# Reviewing changes to a minibinder against odorant binding protein C19

The target is odorant binding protein C19 from Tenebrionidae.

Target sequence: MSKTVFIFVIFFYLDFYATGDESVYLSNHEACVKLSGVDETLLETIYEGDVFEDMKFKTYIHCFFKKSGFQDENGVMHFDAIKSSFHKDFSQTENIDKTITECEEKKLNGESALETAFLHFKCFMGEL

Starting binder sequence: SLRRIVEDFERALKEARSASDIRRAVDDVLRNLEELIRRNPGLSEAEKEYVRRLGVAIKNYAKIIMAIGIHARFQ

Predicted structure:
């Protein structure tokens, strides 16, 4: 799991003598921005409910889902991994679990792994 | 210390009861990381850059996770 918690433990040990800027989690965001070319200022508003139809944003989401273990190399979504990620960060996950299960039950499939990832992101955000 | 700042952030996420609690936790950790750099002039430029990159990663990780969490948890 590419969670910030795991990276923090490793790099706290090294934070004064190593320049460990290649940590798996700390580099995930940068790698996905670089791969996608998405404007980082667009990413600053997604928690306000904004969902963008442009290809750079979709590419970023797909990249992030793969690196987080939410989607595998065959484009298959791993809903238990998604739930586990939220359980690690939040103490009250019942509504999150319900939303993830509801989106799983919709059997969303896009024309590509990228579109499949984006459809699930939209579903989690209540846009479907 | 950096460890304590991160631990406080993780605790705040686990204890959050509203969307505003999550937003506050993100704002607090980013502020505390900036303060860590300011109050420790003995940090190398590499150490300062690591802390800044950590702040960027937290901001963007928390945005995707927080966005899904806000919508799903607090509907």
């Amino acid at each position: 799991m590419s969670k910030t918690v795991f990276i923090f433990v490793i790099f706290f040990y090294l934070d004064f003598y190593a320049t460990g800027d290649e940590s798996v989690y700390l580099s995930n965001h940068e790698a996905c921005v670089k791969l996608s070319g998405v404007d980082e200022t667009l990413l600053e508003t997604i928690y306000e409910g904004d969902v963008f139809e442009d290809m750079k944003f979709k590419t970023y989401i797909h990249c992030f889902f793969k690196k987080s273990g939410f989607q595998d190399e065959n484009g298959v979504m791993h809903f238990d991994a998604i739930k586990s990620s939220f359980h690690k960060d939040f103490s009250q996950t019942e509504n999150i679990d319900k939303t993830i299960t509801e989106c799983e039950e919709k059997k969303l499939n896009g024309e590509s792994a990228l579109e499949t990832a984006f459809l699930h992101f939209k579903c989690f955000m209540g846009e479907l | 210390s950096l460890r304590r700042i991160v631990e406080d952030f993780e605790r705040a996420l686990k204890e959050a009861r509203s969307a505003s609690d999550i937003r506050r936790a993100v704002d607090d950790v980013l502020r505390n990381l900036e303060e860590l750099i300011r109050r420790n002039p003995g940090l190398s430029e590499a150490e300062k850059e690591y802390v800044r990159r950590l702040g960027v990663a937290i901001k963007n990780y928390a945005k995707i996770i927080m966005a899904i969490g806000i919508h799903a948890r607090f509907q």

All structures and all changes in binding are computational predictions, unconfirmed by measurement.

## Ala57Leu and Arg73Phe

The predicted grip of the Ala57Leu/Arg73Phe variant on the target loosens. The changes add hydrophobic groups to binder helices 3 and 4, but neither sequence has a reliable placement, so contacts cannot explain the loss.

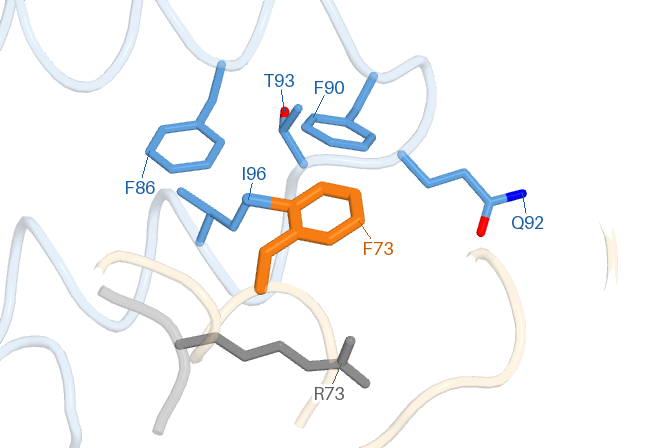
Arg73Phe near target Phe86, Phe90 and Gln92, with the old binder superposed on the new pose (old side chain gray, new orange, target residues blue). Throughout, dashed lines are the polar contacts of just the one model drawn; the discussion ignores those that don't recur across predictions.

## Val6Ile and Ile22Tyr

In this binder, Val6Ile with Ile22Tyr barely alters predicted binding. Ile6 in binder helix 1 rests against target Glu22, and Tyr22 in helix 2 against target Phe90. These contacts bring no clear advantage over the unsettled parent sequence, which stays.

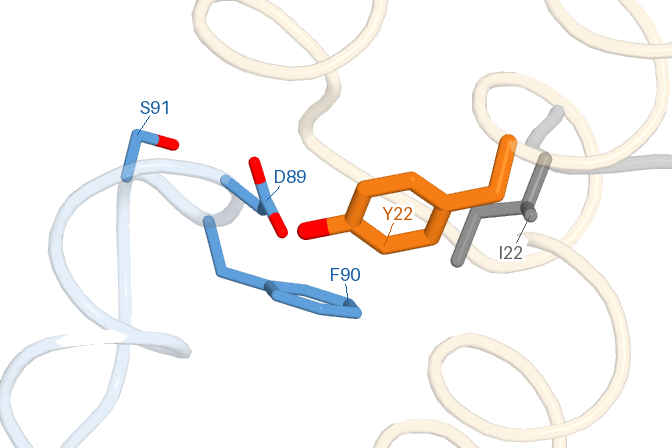
Ile22Tyr near target Asp89, Phe90 and Ser91.

## Arg17Thr and Arg73Ile

The modelled interface with Arg17Thr and Arg73Ile is likely about equal to that of the parent sequence. Two positive charges go: binder loop residue Thr17 grazes target Gln92, while binder Ile73 finds a hydrophobic partner in target Phe90. Neither change is kept.

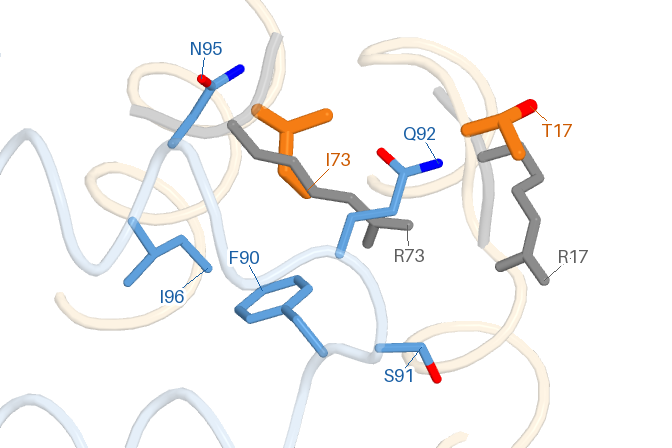
Arg73Ile and Arg17Thr near target Phe90, Gln92 and Asn95.

## Arg53Met and Ile68Asp

Once Arg53Met and Ile68Asp are introduced, the predicted interaction weakens. Binder helix 3 loses a positive charge and helix 4 trades a hydrophobic group for an acid. With no dependable pose before or after, the cause remains open.

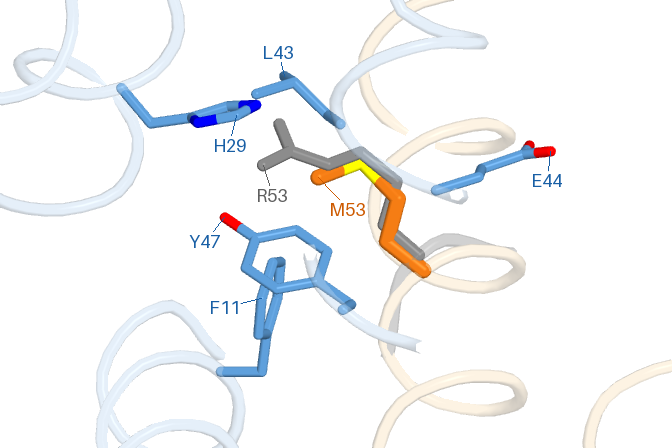
Arg53Met near target His29, Leu43 and Glu44, with the old binder superposed on the new pose.

## Leu2Ile and Gly69His

Leu2Ile with Gly69His is predicted to strengthen binding. The binder now has a defined placement, with Ile2 in helix 1 against target Phe16 and His69 in helix 4 against target Phe86 and Phe90. Histidine offers those rings a surface that glycine lacks and may steady the helix, although either change could be responsible. This design becomes the parent sequence.

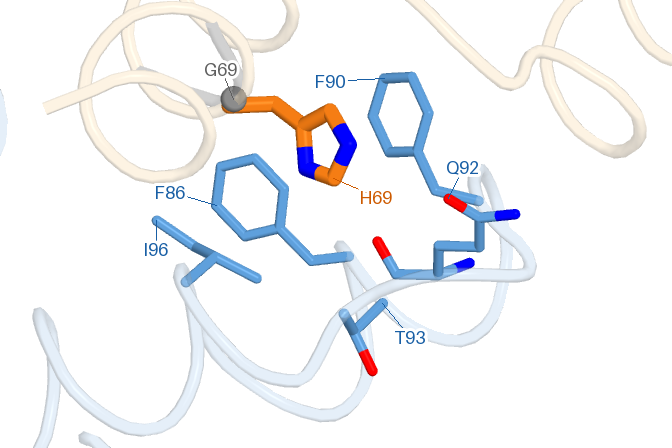
Gly69His near target Phe86, Phe90 and Gln92.

## Arg3Tyr and Ala57Ile

The computed grip of the Arg3Tyr/Ala57Ile variant loosens, and its placement becomes uncertain. Binder Arg3 only skims target Thr19, Gly20 and Glu22, whereas binder Ala57 sits against target Leu26 and His29. Both larger residues at position 57 appear in poorer designs, suggesting limited room, though neither comes alone.

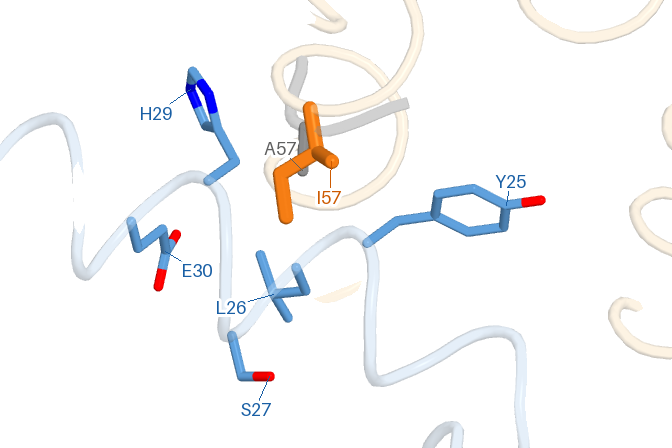
Ala57Ile near target Tyr25, Leu26 and His29, with the variant superposed on the earlier pose.

## Leu13Phe and Arg17Lys

In this binder, Leu13Phe with Arg17Lys reduces predicted binding. In the parent sequence, Leu13 of helix 1 meets target Phe90 and Arg17 just reaches target Gln92; the variant has no reliable pose. Since lysine preserves the charge, crowding by the rigid new ring is a plausible explanation.

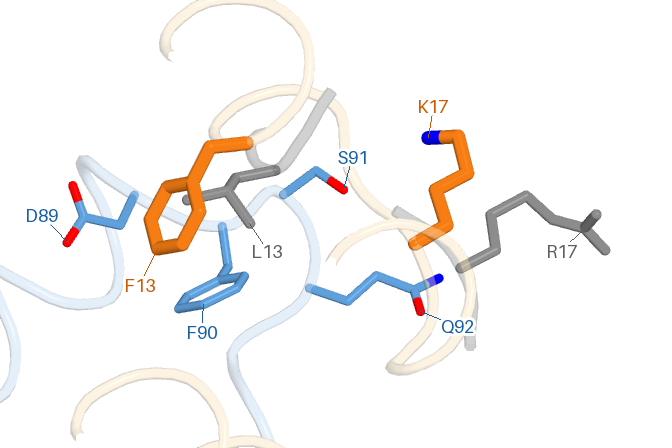
Leu13Phe and Arg17Lys near target Phe90 and Gln92.

## Arg23Phe and Val56Ala

The modelled interface with Arg23Phe and Val56Ala is likely worse than that of the parent sequence. Arg23 in binder helix 2 lies against target Tyr47 and hydrogen bonds to it through its own backbone, while binder Val56 brushes target His29 and Glu40. The variant's pose is uncertain, perhaps because phenylalanine fits beside that tyrosine less readily than flexible arginine.

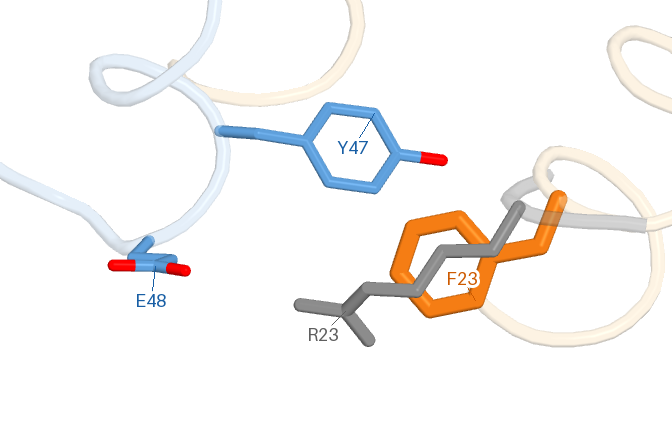
Arg23Phe near target Tyr47 and Glu48.

## Ile2Val and Arg53Ile

Once Ile2Val and Arg53Ile are introduced, the predicted interaction weakens sharply, leaving no trustworthy pose. Valine shortens the binder side chain that meets target Phe16. Binder Arg53 lies against target Leu26 and forms a salt bridge with target Glu30, which isoleucine cannot do. Either loss could matter.

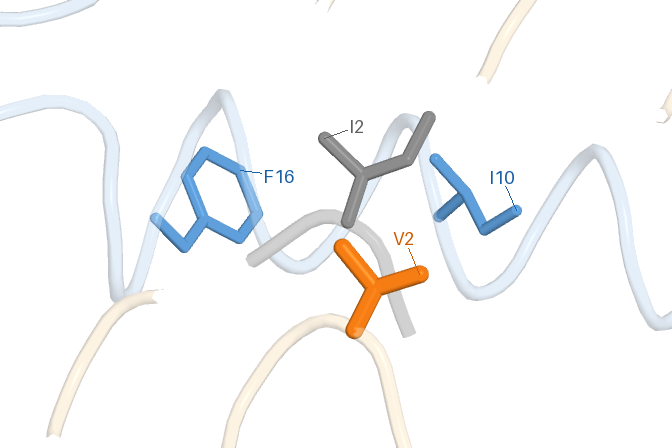
Ile2Val near target Ile10 and Phe16.

## Val6Ala and Leu54Asn

Val6Ala with Leu54Asn is predicted to weaken binding greatly. Binder Val6 rests on target Glu22, and Leu54 in helix 3 lightly touches target Glu22 and Leu26. Both changes strip away hydrophobic surface, and asparagine is a poor helix former, which may explain why the variant finds no settled position.

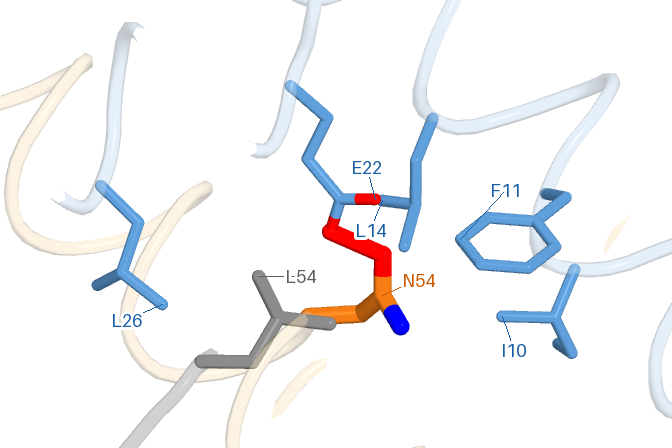
Leu54Asn near target Phe11, Glu22 and Leu26.

## Asn60Tyr and Arg73Gln

The predicted grip of the Asn60Tyr/Arg73Gln variant tightens greatly. Binder Asn60, in helix 3, touches target His29 and Leu43; tyrosine keeps both, reaches target Glu40 and Glu44, and hydrogen bonds to the latter. Binder Gln73 exchanges arginine's hydrogen bond to target Gln92 for bonds to target Glu94 and the backbone from Glu94 to Ile96.

An amide suits exposed backbone because it both donates and accepts hydrogen bonds, but the credit cannot be divided between the changes. Elsewhere, binder Tyr61 gains a bond to target Asn28, while binder Lys59 and Lys63 stop packing against target Glu44. Both changes carry forward.

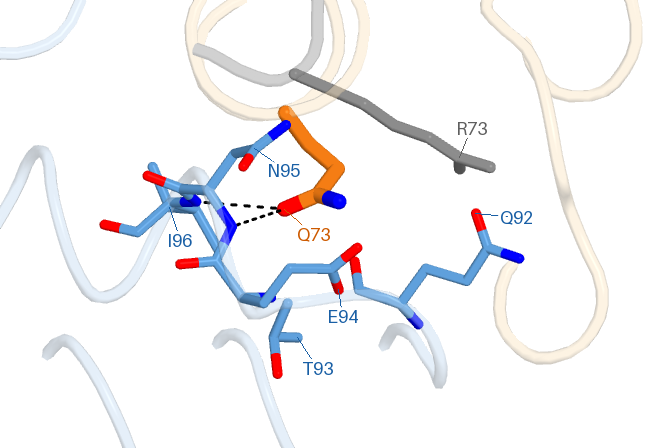
Arg73Gln beside target Gln92 through Ile96.

## Ile2Leu and Phe74His

In this binder, Ile2Leu with Phe74His greatly reduces predicted binding. Binder Leu2 keeps target Phe16 and adds Tyr17, while His74 in helix 4 loses phenylalanine's faint contact with target Gln92. The damage may be indirect: binder Glu10 loses its hydrogen bond to target Tyr25 and approaches the like-charged target Glu22.

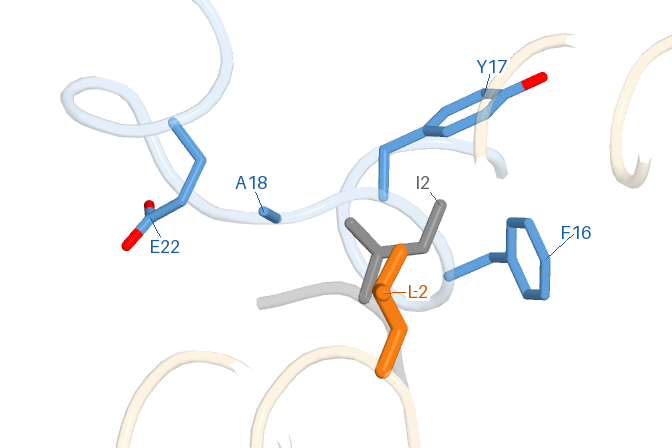
Ile2Leu near target Phe16, Tyr17 and Glu22.

## Glu47Ile and Leu54Asn

The modelled interface with Glu47Ile and Leu54Asn is likely far worse than that of the parent sequence. In binder helix 3, Ile47 meets target Phe11, giving up glutamate's packing on target Phe16 and Tyr17 and a backbone hydrogen bond. Binder Asn54 leaves target Glu22 and barely reaches Leu26, and binder Ile2 and Val6 lose their partners. A second large drop involving Leu54Asn suggests that the leucine supports this region.

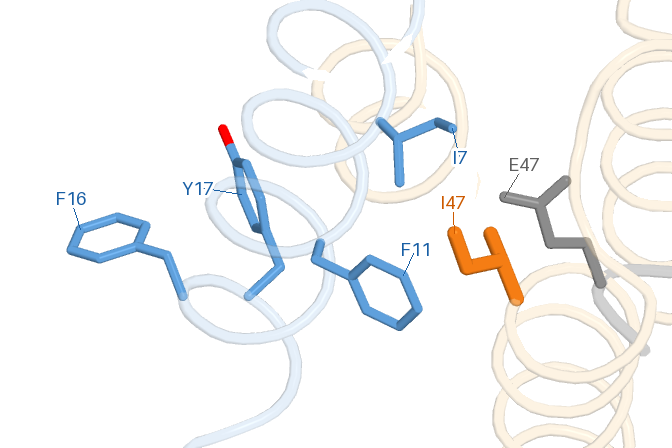
Glu47Ile near target Phe11, Phe16 and Tyr17.

## Lys14Asn and Ile58Gln

Once Lys14Asn and Ile58Gln are introduced, the predicted interaction weakens sharply and the pose becomes unreliable. Lys14 in binder helix 1 hydrogen bonds to the backbone of target His87 and Lys88, while its own backbone binds target Asp89 and Ser91. Binder Ile58 rests on target Tyr25. Asparagine might disturb the backbone pairing, or polar glutamine might cover the tyrosine poorly.

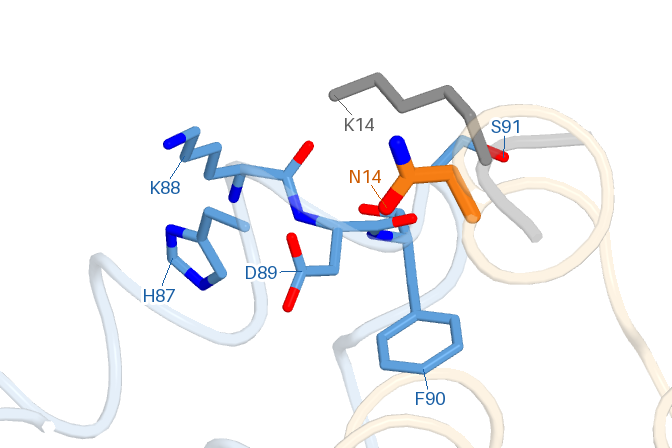
Lys14Asn near target His87 through Ser91, with the variant superposed on the earlier pose.

## Lys63Arg and Ile68Leu

Lys63Arg with Ile68Leu is predicted to weaken binding. Both helix 4 positions keep their partners: binder Arg63 meets target Tyr47 and the Glu44 backbone, and binder Leu68 meets target Phe86, Phe121, Phe124 and Met125. The contacts do not explain the decline.

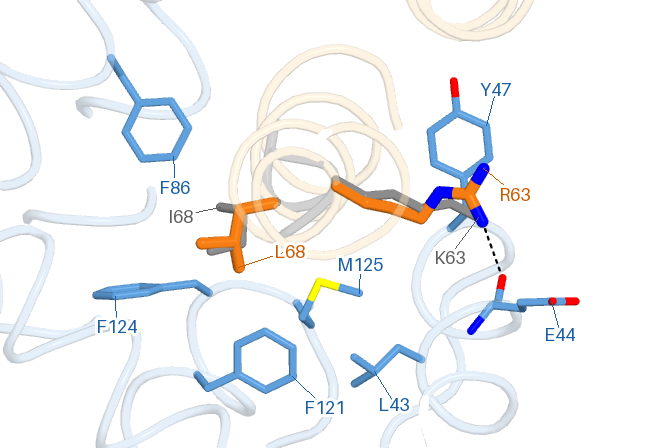
Ile68Leu and Lys63Arg near target Glu44, Tyr47, Phe86, Phe121, Phe124 and Met125.

## Ala16Arg and Arg23His

The computed grip of the Ala16Arg/Arg23His variant loosens greatly. Binder loop residue Arg16 loses alanine's slight contact with target Gln92, while binder His23 stays against target Tyr47. Hydrogen bonds from binder Lys14 to target Lys88 and binder Tyr61 to target Asn28 disappear, though other contacts form, hinting at a wider disturbance.

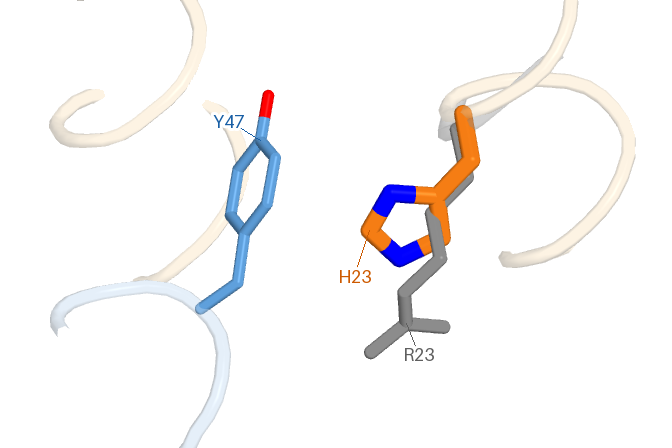
Arg23His beside target Tyr47.

## Tyr61Asn and Ala62Pro

In this binder, Tyr61Asn with Ala62Pro greatly boosts predicted binding. Binder Asn61, in the loop before helix 4, keeps target Tyr25 and Phe64 but gives up Asn28 and His29. Binder Ala62 has no steady partner, whereas Pro62 nestles against target Tyr60, Ile61 and Phe64. Asparagine often caps a helix and proline suits its first turn, so the pair may shape this junction while adding hydrophobic contact.

The pose also shifts. Binder Arg53 gains a salt bridge to target Glu40 and binder Ile22 meets target Phe90, while binder Arg23 leaves target Tyr47 and binder Leu54 leaves target Glu22. This design becomes the parent sequence.

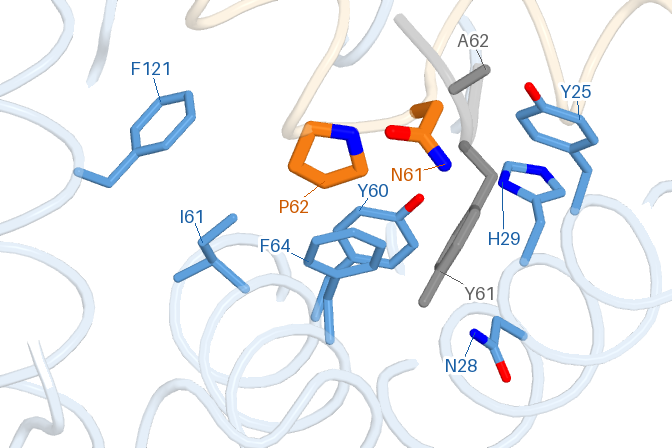
Tyr61Asn and Ala62Pro near target Tyr25, Tyr60, Ile61 and Phe64.

## Lys14Ala and Asn61Ser

The modelled interface with Lys14Ala and Asn61Ser is likely about equal to that of the parent sequence. Binder Ala14 loses lysine's side-chain contacts but retains backbone bonds to target Asp89 and Ser91, suggesting that the side chain is dispensable in this pose. Binder Ser61, also a good helix cap, keeps target Tyr25 but loses Phe64. The parent sequence stays.

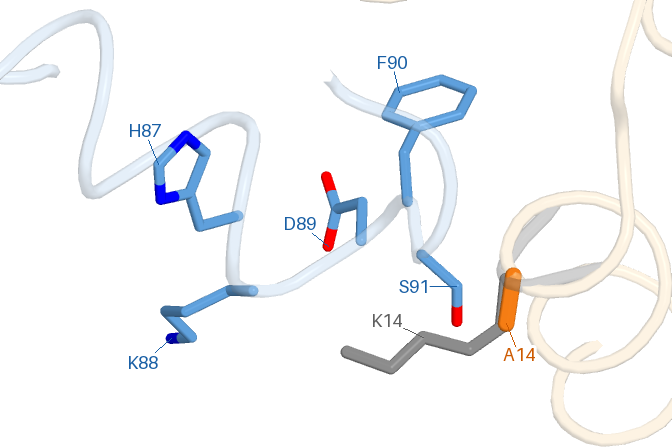
Lys14Ala near target His87 through Ser91.

## Tyr50Arg and Phe74Tyr

Once Tyr50Arg and Phe74Tyr are introduced, the predicted interaction persists almost unaltered. Arg50 in binder helix 3 keeps target Leu26 but loses tyrosine's packing on target Tyr17 and Ala18 and its bond to the Ala18 backbone. Binder Tyr74 stays on target Asn95 and Lys98 and adds a hydrogen bond to Thr99. Gain and loss may cancel, and neither change is kept.

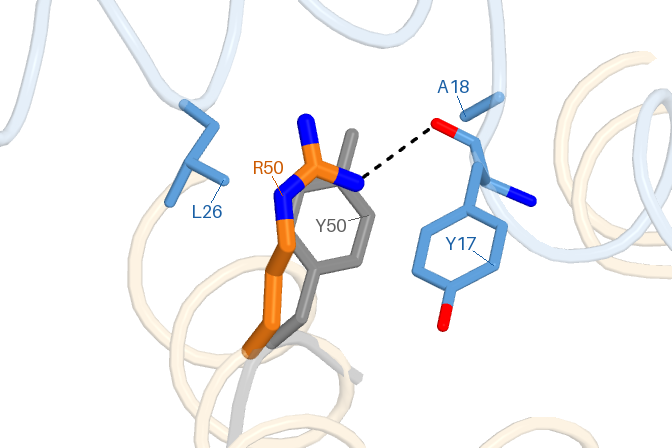
Tyr50Arg near target Tyr17, Ala18 and Leu26.

## The resulting design

The best design carries Leu2Ile, Asn60Tyr, Tyr61Asn, Ala62Pro, Gly69His and Arg73Gln. It is predicted to bind far better than the starting binder, with a confidently modelled interface.

Final binder sequence: SIRRIVEDFERALKEARSASDIRRAVDDVLRNLEELIRRNPGLSEAEKEYVRRLGVAIKYNPKIIMAIHIHAQFQ

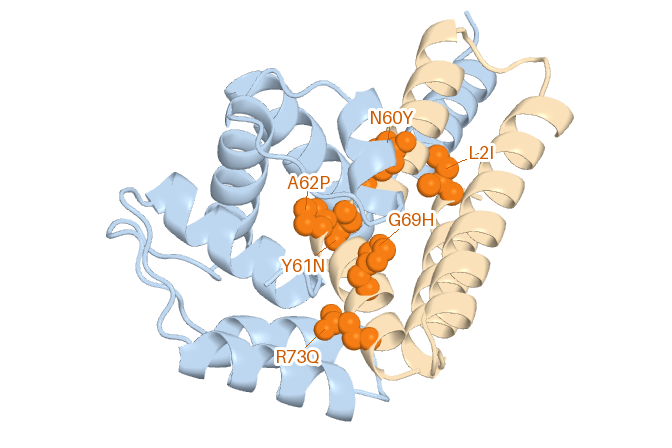
The whole final complex, with the target pale blue, the binder pale orange and side chains that differ from the start as orange spheres.

## What this target wants from a binder

The predictions favor hydrophobic side chains against the target's aromatic surfaces. In the final pose, binder Pro62 meets target Tyr60, Ile61 and Phe64; binder Ile65 meets target Ile46, Tyr47 and Met125; and binder Met66 meets target Phe65, Phe86, Phe121 and Phe124. Binder Ile2 covers target Phe16, binder Ile58 target Tyr25, and binder Leu13 and Ile22 target Phe90. A small helix-capping residue, asparagine or serine, suits binder position 61 ahead of the proline.

Around that packing, the models favor matched polar groups: binder Arg53 for target Glu30 and Glu40, binder Tyr60 for target Glu44, and the binder backbone at position 14 for target Asp89 and Ser91. After the pose shift, binder His69 and Gln73 bond to the backbone of target Tyr47 and Phe124, respectively, so their earlier partners are no guide to their final roles.

The predictions discourage enlarging binder Ala57 or Leu13, putting asparagine at 54 or glutamine at 58, replacing Arg53 with a hydrophobic residue, and exchanging Ile2 for valine or leucine. These cautions come from paired changes made before the pose shifts, so each remains an inference.